# Side-chain replacements in a minibinder against ribonuclease VapC

## The starting interface

The starting design was a 78-residue helical minibinder that lay against ribonuclease VapC through its first and third helices. All structures and effects on binding were computed rather than measured.

Target sequence: MILVETSAWVEFDRATGSRTHQRLRELIIDGADIAVTEPVLMEVLAGARSEAAAERLRCLLTSFHWLPADAGTDFEGAAKIYRACRRAGVTPGGLVDCLIAVVALRHGARLLTADAGFVRMARVVPLVLDV

Starting binder sequence: MTLEDVKAKLREVLDLREQASTPGEAERALDVGKARLAEAQSFAKNHPAEASPLMNRLIRILARLVRAMQEEWDEANS

Predicted structure:
């Protein structure tokens, strides 16, 4: 199972030609077990330039496997990841990135990302990246 | 129709969407997407025992992609 986070969806939507863009294309075409979570959807929709662009992205993302964020555990888990990263001298991109990482960890999912911040986070927490 | 045929349809539609740089190319990509979706949906409807769970998942992804392309077209031409 591969949780695809915000930066990878942006690469795909923009058809950038990057390794991440091409990897996500192949995963979609092969019917791989791609997952999405609420914090990813939130960031993707927030970054959309228009209501129509937001609707297009929502329509596509909701066709994949949903890994629900858990209100009872994941927000506290994200805070713990954030503090652990700061103690290790690694600055996360933000609390939402930590929340995405918690969801991936709790479900044993690999993370597909174009964001070097997750690579750095993986040195601190047992986050497994799709390469 | 096979699973590989549905994968090929999805790849074709993604290629056309990504390569489209003019309104005419975007309209063609949408028209092809609709045709490929209709072919796959018709097969799954008429041959349900041959439409695996994975094939049906790919058809749903294709349907969502075509819907997204339609909305993109409608916004650009509103």
């Amino acid at each position: 199972m591969i949780l695809v986070e915000t930066s990878a969806w942006v690469e795909f939507d923009r058809a950038t030609g990057s390794r991440t863009h091409q990897r996500l294309r192949e995963l979609i075409i092969d019917g791989a077990d791609i997952a999405v979570t609420e914090p990813v959807l939130m960031e993707v929709l927030a970054g959309a330039r228009s209501e129509a662009a937001a609707e297009r992205l929502r329509c596509l993302l909701t066709s994949f496997h949903w890994l629900p964020a858990d209100a009872g555990t994941d927000f506290e888990g994200a805070a713990k990841i954030y503090r652990a990263c700061r103690r290790a001298g690694v600055t996360p991109g933000g609390l939402v990135d930590c929340l995405i990482a918690v969801v991936a960890l709790r479900h044993g999912a690999r993370l597909l990302t174009a964001d070097a911040g997750f690579v750095r986070m993986a040195r601190v927490v047992p986050l497994v990246l799709d390469v | 129709m096979t699973l590989e045929d549905v994968k090929a349809k999805l790849r074709e539609v993604l290629d056309l969407r990504e390569q489209a740089s003019t309104p005419g190319e975007a309209e063609r990509a949408l028209d092809v997407g609709k045709a490929r979706l209709a072919e796959a949906q018709s097969f799954a409807k008429n041959h349900p025992a041959e439409a695996s769970p994975l094939m049906n998942r790919l058809i749903r992804i294709l349907a969502r992609l075509v819907r997204a392309m339609q909305e993109e077209w409608d916004e650009a031409n509103s």

On binder helix 1, Leu10 and Leu14 covered a hydrophobic patch formed by target Phe12, Ile28 and Ile29, while Asp15 and Glu18 formed salt bridges with target Arg25. Helix 3 ran from the loop at target Gly31, past target Phe64 and Ser63, to target Arg56. Each mutant was built on the best design so far, termed the reference, and compared with it. Residues belong to the binder unless assigned to the target.

## The hydrophobic patch and its charged border

With L14Y+E75D, the binder was predicted to grip the target far worse. Leu14 had rested against target Phe12 and Ile29, and Glu75 had paired with target Arg56. The mutant could not be placed reliably, so its contacts are unknown. Tyrosine may have crowded the patch, or the shorter aspartate may have fallen short of its partner.

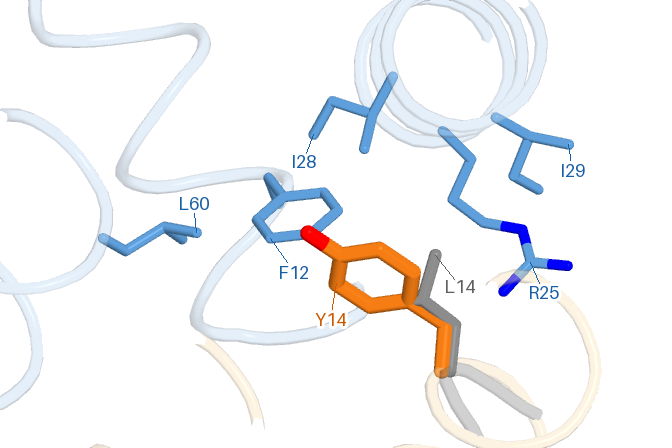
L14Y overlaid on the reference pose near target Phe12, Arg25 and Ile29, with the old side chain gray, the new one orange and target residues blue. Here and below, any dashes link polar atoms that lie close in one sampled model; only those that persist from model to model count as bonds in the text.

E18N+E71D rendered the binder far less potent in predicted binding. Glu18 had combined a salt bridge to target Arg25 with a hydrogen bond to target His21, whereas Glu71 had sat near the like charge of target Glu55. No dependable binding mode emerged. Asparagine, shorter and neutral, cannot form that salt bridge, although its effect was not separated from that of E71D.

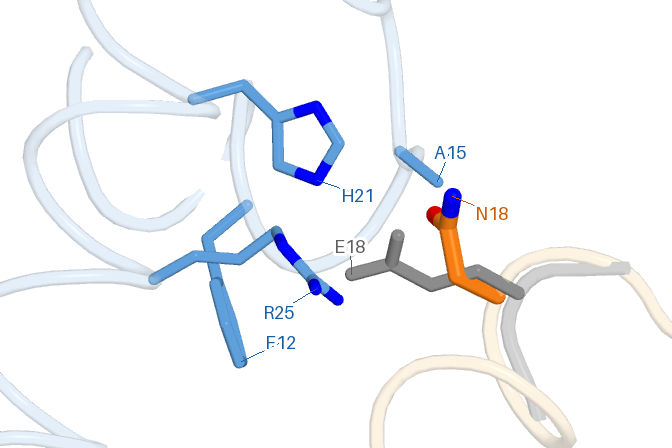
E18N overlaid on the reference pose beside target Ala15, His21 and Arg25.

The L10V+D15W mutant probably bound far worse, according to the model. Val10 only grazed target Ile28 and Ile29, which leucine had covered, and Trp15 exchanged the salt bridge with target Arg25 for a glancing contact. Salt bridges from Arg11 to target Glu26 and from Glu75 to target Arg56 also disappeared. Either thinner packing or lost charge pairing could have contributed.

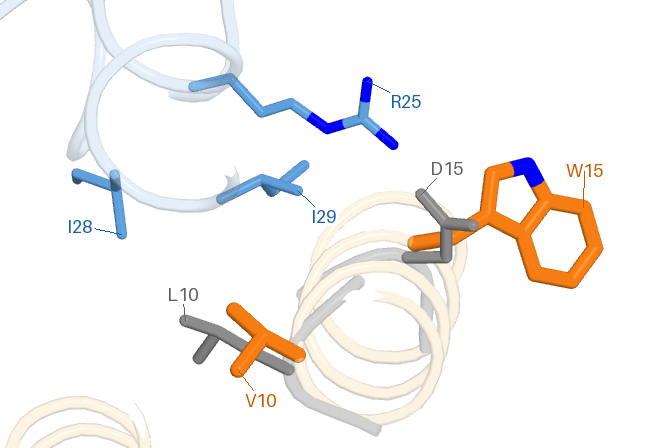
L10V+D15W with target Arg25, Ile28 and Ile29.

Following R11V+R57V, the binder was predicted to bind much more weakly. Val11 still met target Ile29 but could not pair with target Glu26. Arg57 had donated a hydrogen bond to the backbone of target Gly31, whereas Val57 found no lasting partner, and the Glu75 bridge to target Arg56 was lost. Two β-branched residues may also have made the helices less stable.

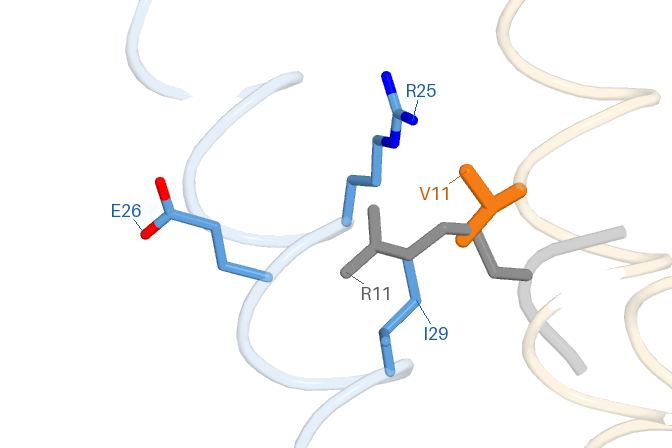
R11V beside target Arg25, Glu26 and Ile29.

Between A68R+E71M and the reference, the predicted advantage in binding went to the reference. Arg68 kept alanine's contact with target Arg56 and formed a salt bridge with target Asp13, but Arg17 lost its own bridge to that residue. Met71 lay against target Glu55 and Arg56, removing a like-charge pairing. The new bridge thus appeared merely to replace an old one, while bringing positive charge close to target Arg56.

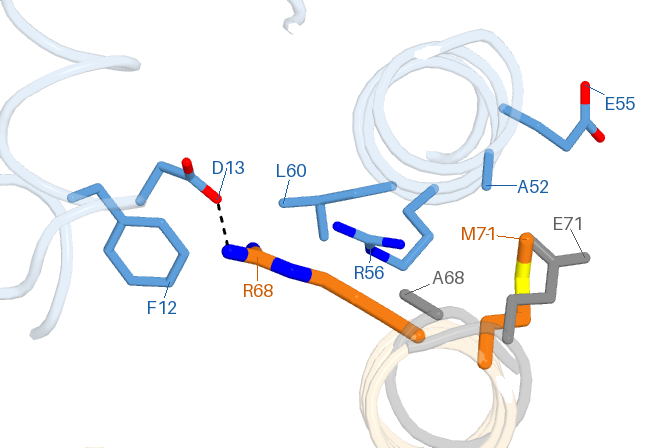
A68R+E71M with target Asp13, Glu55 and Arg56.

With R11M+A68V, the modelled grip on the target was about the same. Met11 retained the contact with target Ile29 while shedding both the attraction to target Glu26 and the repulsion from target Arg25, changes that may have cancelled. Val68 touched target Arg56 as alanine had. Neither replacement was carried forward.

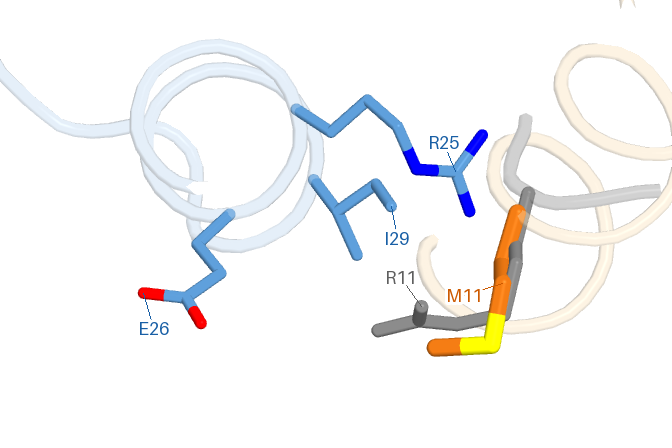
R11M near target Arg25, Glu26 and Ile29.

E18W alone left the binder far less potent in computed binding. The glutamate had engaged target Ala15, His21 and Arg25, and the tryptophan mutant had no reliable placement. This single replacement showed that position 18 was sensitive in its own right, presumably because a bulky, uncharged ring cannot stand in for a carboxylate at this polar site.

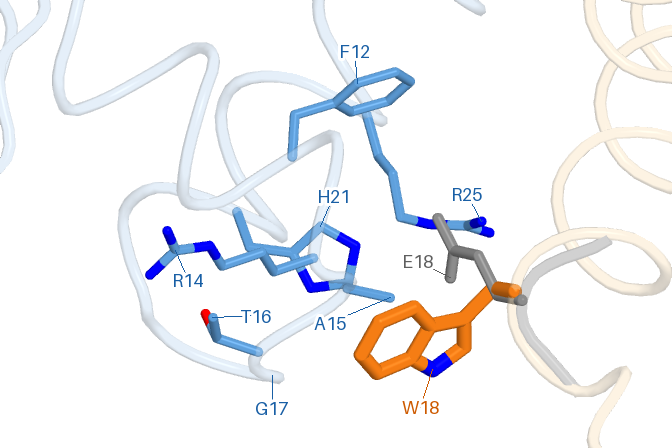
E18W overlaid on the reference pose among target Ala15, His21 and Arg25.

## Helix 3 near target Gly31 and Ser63

The L58E+E71Q mutant was expected to bind far worse. Leu58 had lightly touched target Ile28, Ile29 and Gly31, and Glu58 instead made a hydrogen bond to the backbone of that glycine. Gln71 removed the like charge near target Glu55 but made little contact. Lys7 gained a hydrogen bond to the backbone of target Asp30, and Arg64 stopped packing against target Ser63. The cost of placing a carboxylate in nonpolar surroundings may have outweighed the added bonds.

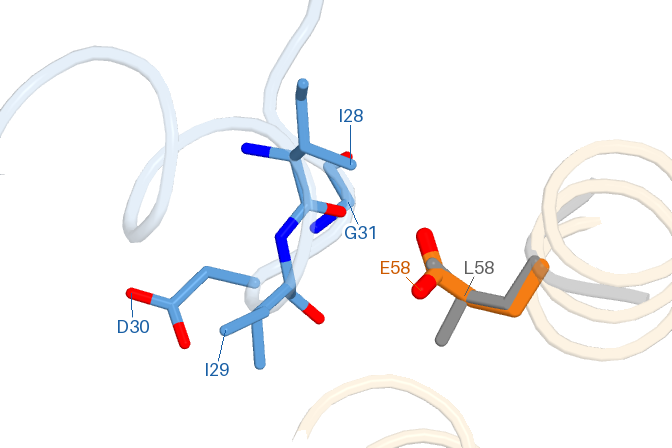
L58E beside target Ile28, Ile29, Asp30 and Gly31.

Following R57Y+R64S, the binder bound more strongly in the prediction and became the reference. Tyr57 leaned on target Gly31 in place of arginine's hydrogen bond. Ser64 gave up hydrogen bonds to target Thr62 and the backbone of target Cys59, and scarcely reached the surface. Ile61 gained contact with target Ser63, while the Glu75 bridge to target Arg56 was lost. These contacts do not readily explain the gain, though removing a long side chain may have let helix 3 settle better.

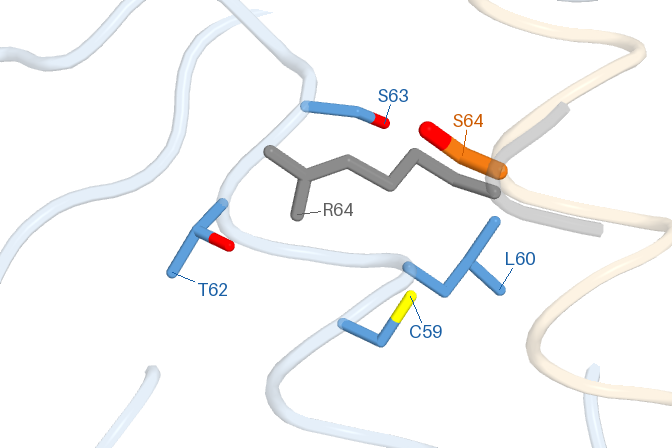
R64S facing target Cys59, Leu60, Thr62 and Ser63.

## Helix 1 near target Phe12 and Arg25

Set against E18R+E71K, the reference held a large advantage in predicted binding. Glu18 had paired with target Arg25, and Glu71 had come to rest against target Arg56. Both charge reversals would therefore put a positive side chain beside a target arginine. Repulsion is a plausible cause, but the mutant gave no trustworthy complex in which to check it.

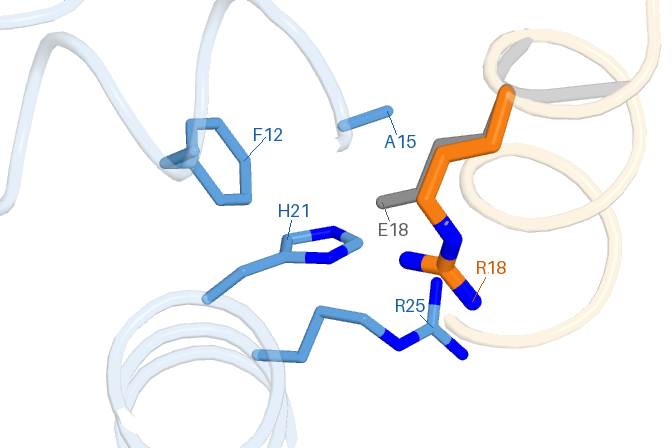
E18R overlaid on the reference pose near target Ala15, His21 and Arg25.

With L14M, the binder was predicted to grip the target better, and the replacement was kept. Methionine preserved leucine's contacts with target Phe12 and Arg25 but left target Ile29, and the binder shifted. Glu18 gained packing against target His21 and a hydrogen bond to target Gln22, and Arg11 moved clear of target Arg25. Lys7 and Leu10 drew away from target Asp30 and Ile28, respectively. The flexible, unbranched side chain may have allowed helix 1 a better seat.

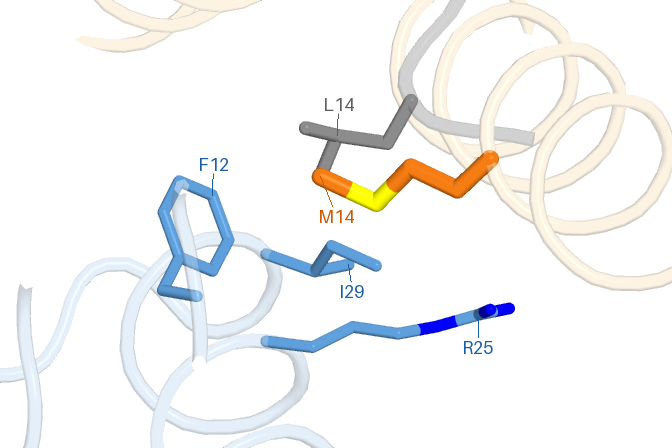
L14M against target Phe12, Arg25 and Ile29.

R17L+S64K made the binder far less potent in modelled binding. Arg17 had bonded to the backbone of target Asp13 and touched target Ala15, whereas Leu17 made no persistent contact. Unlike serine, Lys64 formed hydrogen bonds with target Cys59, Thr62 and Ser63. The binder shifted, however, and Glu18 lost its recently gained contacts. Losing Arg17, restoring a long side chain at position 64, or both may have undone the favorable seating.

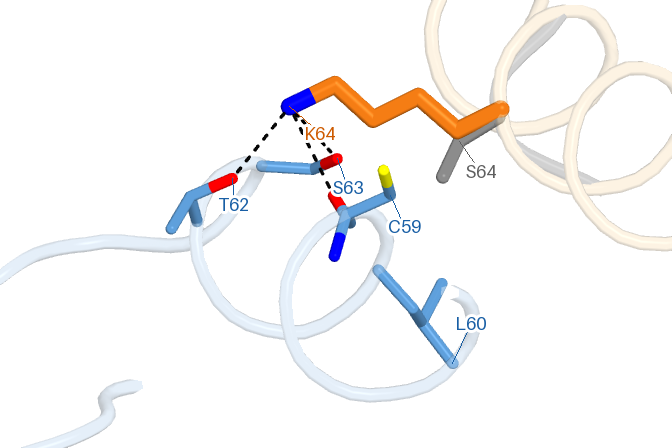
S64K near target Cys59, Thr62 and Ser63, with the reference binder overlaid on the new pose.

The M14L+E71D mutant probably bound worse, by the computed ranking. Leu14 returned to target Ile29, Arg11 again approached the like charge of target Arg25, and Arg17 lost its hold on target Asp13 and Ala15. Asp71 still touched target Arg56 but lacked the salt bridge that Glu71 made in the reference. The result agreed with the earlier preference for Met14, and the shorter acid may have added to the loss.

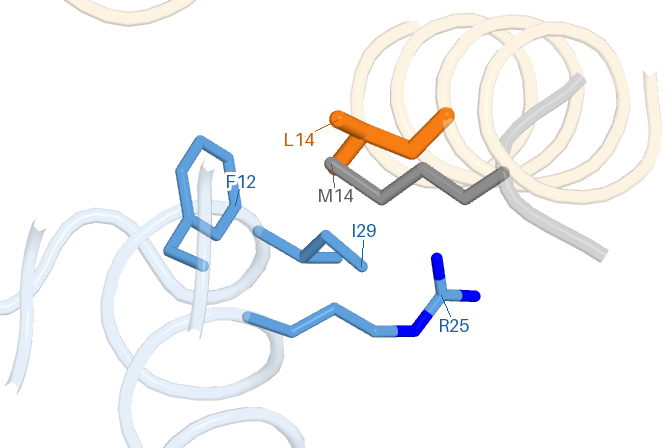
M14L with target Phe12, Arg25 and Ile29.

## The middle of helix 3

Following Y57R+R60I, predicted binding was stronger, and both replacements were carried forward. Tyr57 had by then engaged target Ile28 and Phe64; the restored arginine kept the latter contact and bonded to the backbone of target Ser63. Ile60 packed against that serine, which Arg60 had only brushed. Leu54 and Leu58 gained contacts with target Gly31 and Ile28, respectively, and Lys7 bonded to the backbone of target Ile29. This suggested a closer fit, attributable to neither replacement alone.

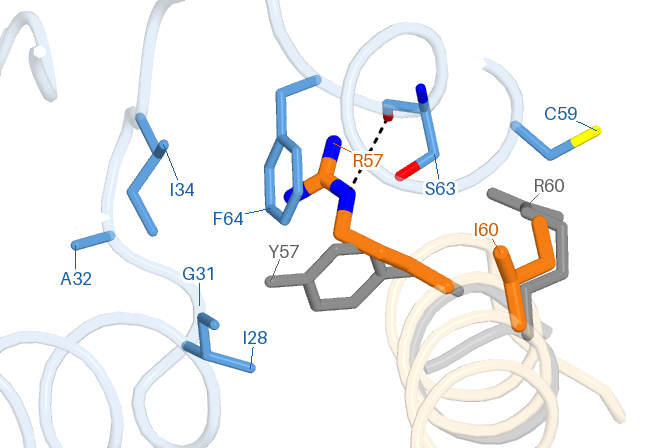
Y57R+R60I with target Ile28, Gly31, Ser63 and Phe64.

When I61V+L65V was compared with the reference, the predicted advantage went to the mutant, which took its place. Ile61 had contacted target Ile28 and Phe64, whereas Val61 met target Phe12, Ile28 and Leu60. Val65 also reached target Phe12, although Leu65 had had no stable partner. Together, the smaller side chains may have let the helix lie closer to the hydrophobic patch.

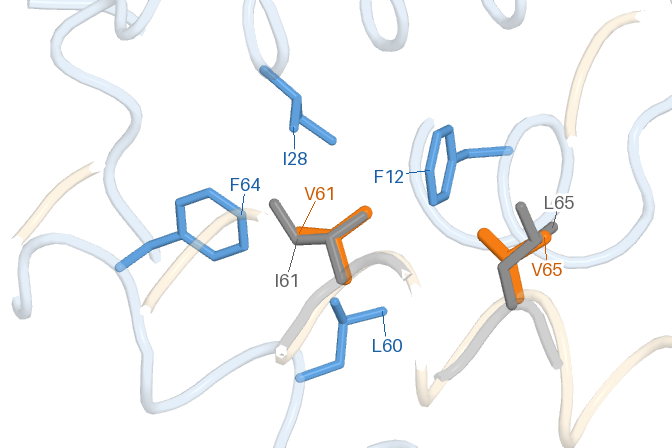
I61V+L65V facing target Phe12, Ile28, Leu60 and Phe64.

With I60L, the predicted grip was about the same, and isoleucine was retained. The new leucine kept the contact with target Ser63 and added one with target Leu60. Val61 in turn lost contact with that target leucine, and Lys7 lost its hydrogen bond to target Ile29, so gains and losses may have balanced.

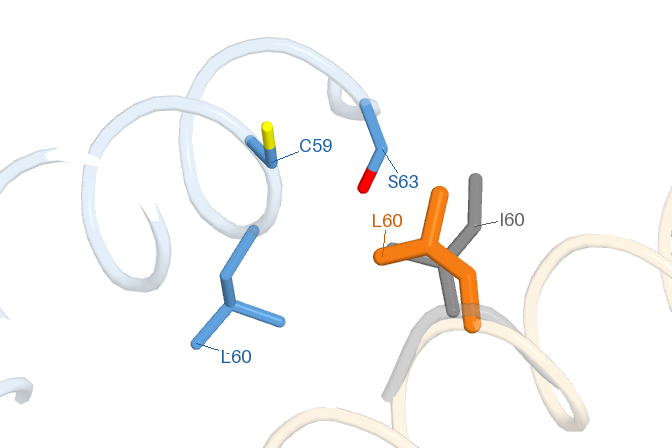
Binder replacement I60L beside target Cys59, Leu60 and Ser63.

## The flanks of the interface

R11M+I60L rendered the binder neither more nor less potent in predicted binding and was not adopted. Met11 lay against target Ile29 just as Arg11 had, binder Leu60 again touched target Leu60 and Ser63, and Leu10 gained contact with target Ile29. Arg11 made no salt bridge in this reference, so its charge was apparently dispensable.

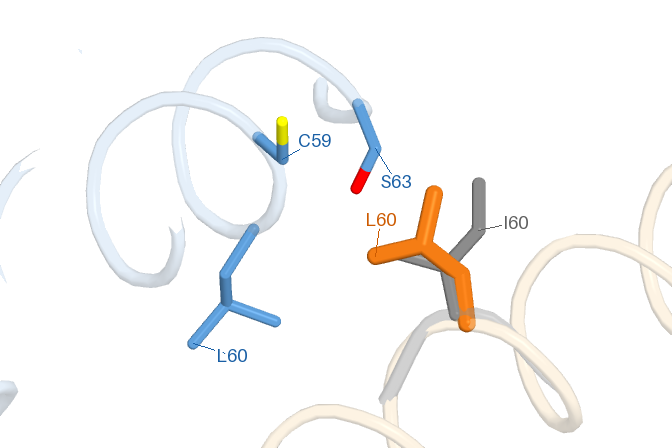
I60L in the double mutant, with target Cys59, Leu60 and Ser63.

The D15Q+A68L mutant was computed to bind far worse. Gln15 lost the salt bridge to target Arg25 and found no regular partner. Leu68 pressed against target Asp13 and Arg56, which alanine had hardly reached, while Lys7, Arg17 and Val61 each lost an interaction with the target. The missing charge, or added bulk propping helix 3 away from the surface, could account for the decline.

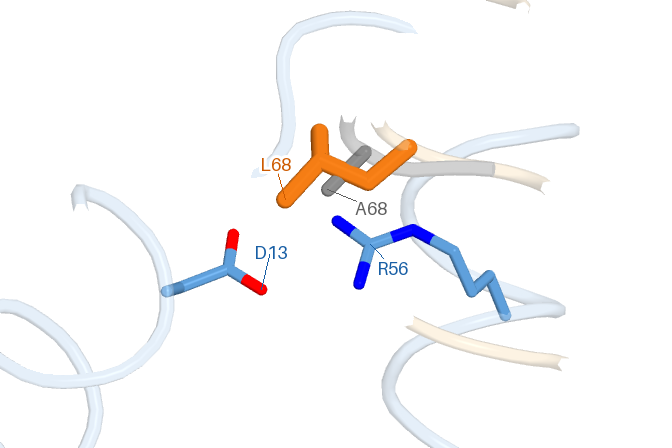
A68L next to target Asp13 and Arg56.

Following L10V, the binder was predicted to bind about as strongly as before, and the reference was kept. Val10 packed against target Ile29, which Leu10 had only skimmed, but Val61 and Val65 parted from target Phe12 and Lys7 lost its hydrogen bond to target Ile29. This tolerance suggests that D15W was the costlier half of L10V+D15W, although the binder had since changed its seating.

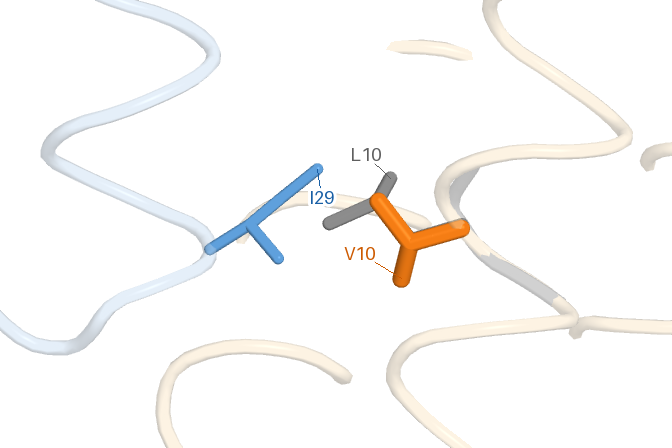
L10V beside target Ile29.

## The interface as a whole

The best design overall was the reference established by I61V+L65V, which was predicted to bind far better than the start and had a confidently modelled interface. It differed from the start by L14M+R60I+I61V+R64S+L65V, position 57 having returned to arginine.

Final binder sequence: MTLEDVKAKLREVMDLREQASTPGEAERALDVGKARLAEAQSFAKNHPAEASPLMNRLIIVLASVVRAMQEEWDEANS

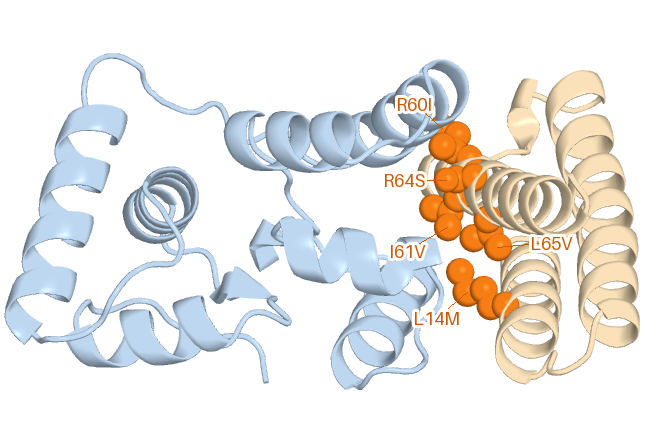
The final complex, with the target pale blue, the binder pale orange and side chains that differ from the start shown as orange spheres.

The predictions favored modestly sized nonpolar side chains over the target's hydrophobic patch. These were a flexible Met14 against target Phe12 and Arg25, Leu58 against target Ile28, and the Val61 and Val65 pair against target Phe12. Alongside them, the best design had a small Ser64 against target Arg56 and Leu60, Arg57 reaching target Ser63 and Phe64, and an aliphatic residue at position 60, where isoleucine and leucine served about equally. The helix 3 gains all came in pairs and are best read as combinations.

Around this core, the predictions favored acids facing the target's arginines. Glu18, opposite target Arg25, had the clearest support. Double mutants also pointed to keeping Asp15 on the same arginine, Glu71 on target Arg56 and Arg17 on the backbone of target Asp13. Positions 10 and 11 were more permissive, accepting valine and methionine, respectively.

The predictions argued most directly against replacing Glu18. With less certainty, since each was tested alongside another replacement, they disfavored removing the acid at position 15 or placing tyrosine at 14, glutamate at 58, a long basic side chain at 64 or a large one at 68. An added hydrogen bond or salt bridge did not by itself signal better predicted binding, which appeared to depend more on how well both helices sat on the target together.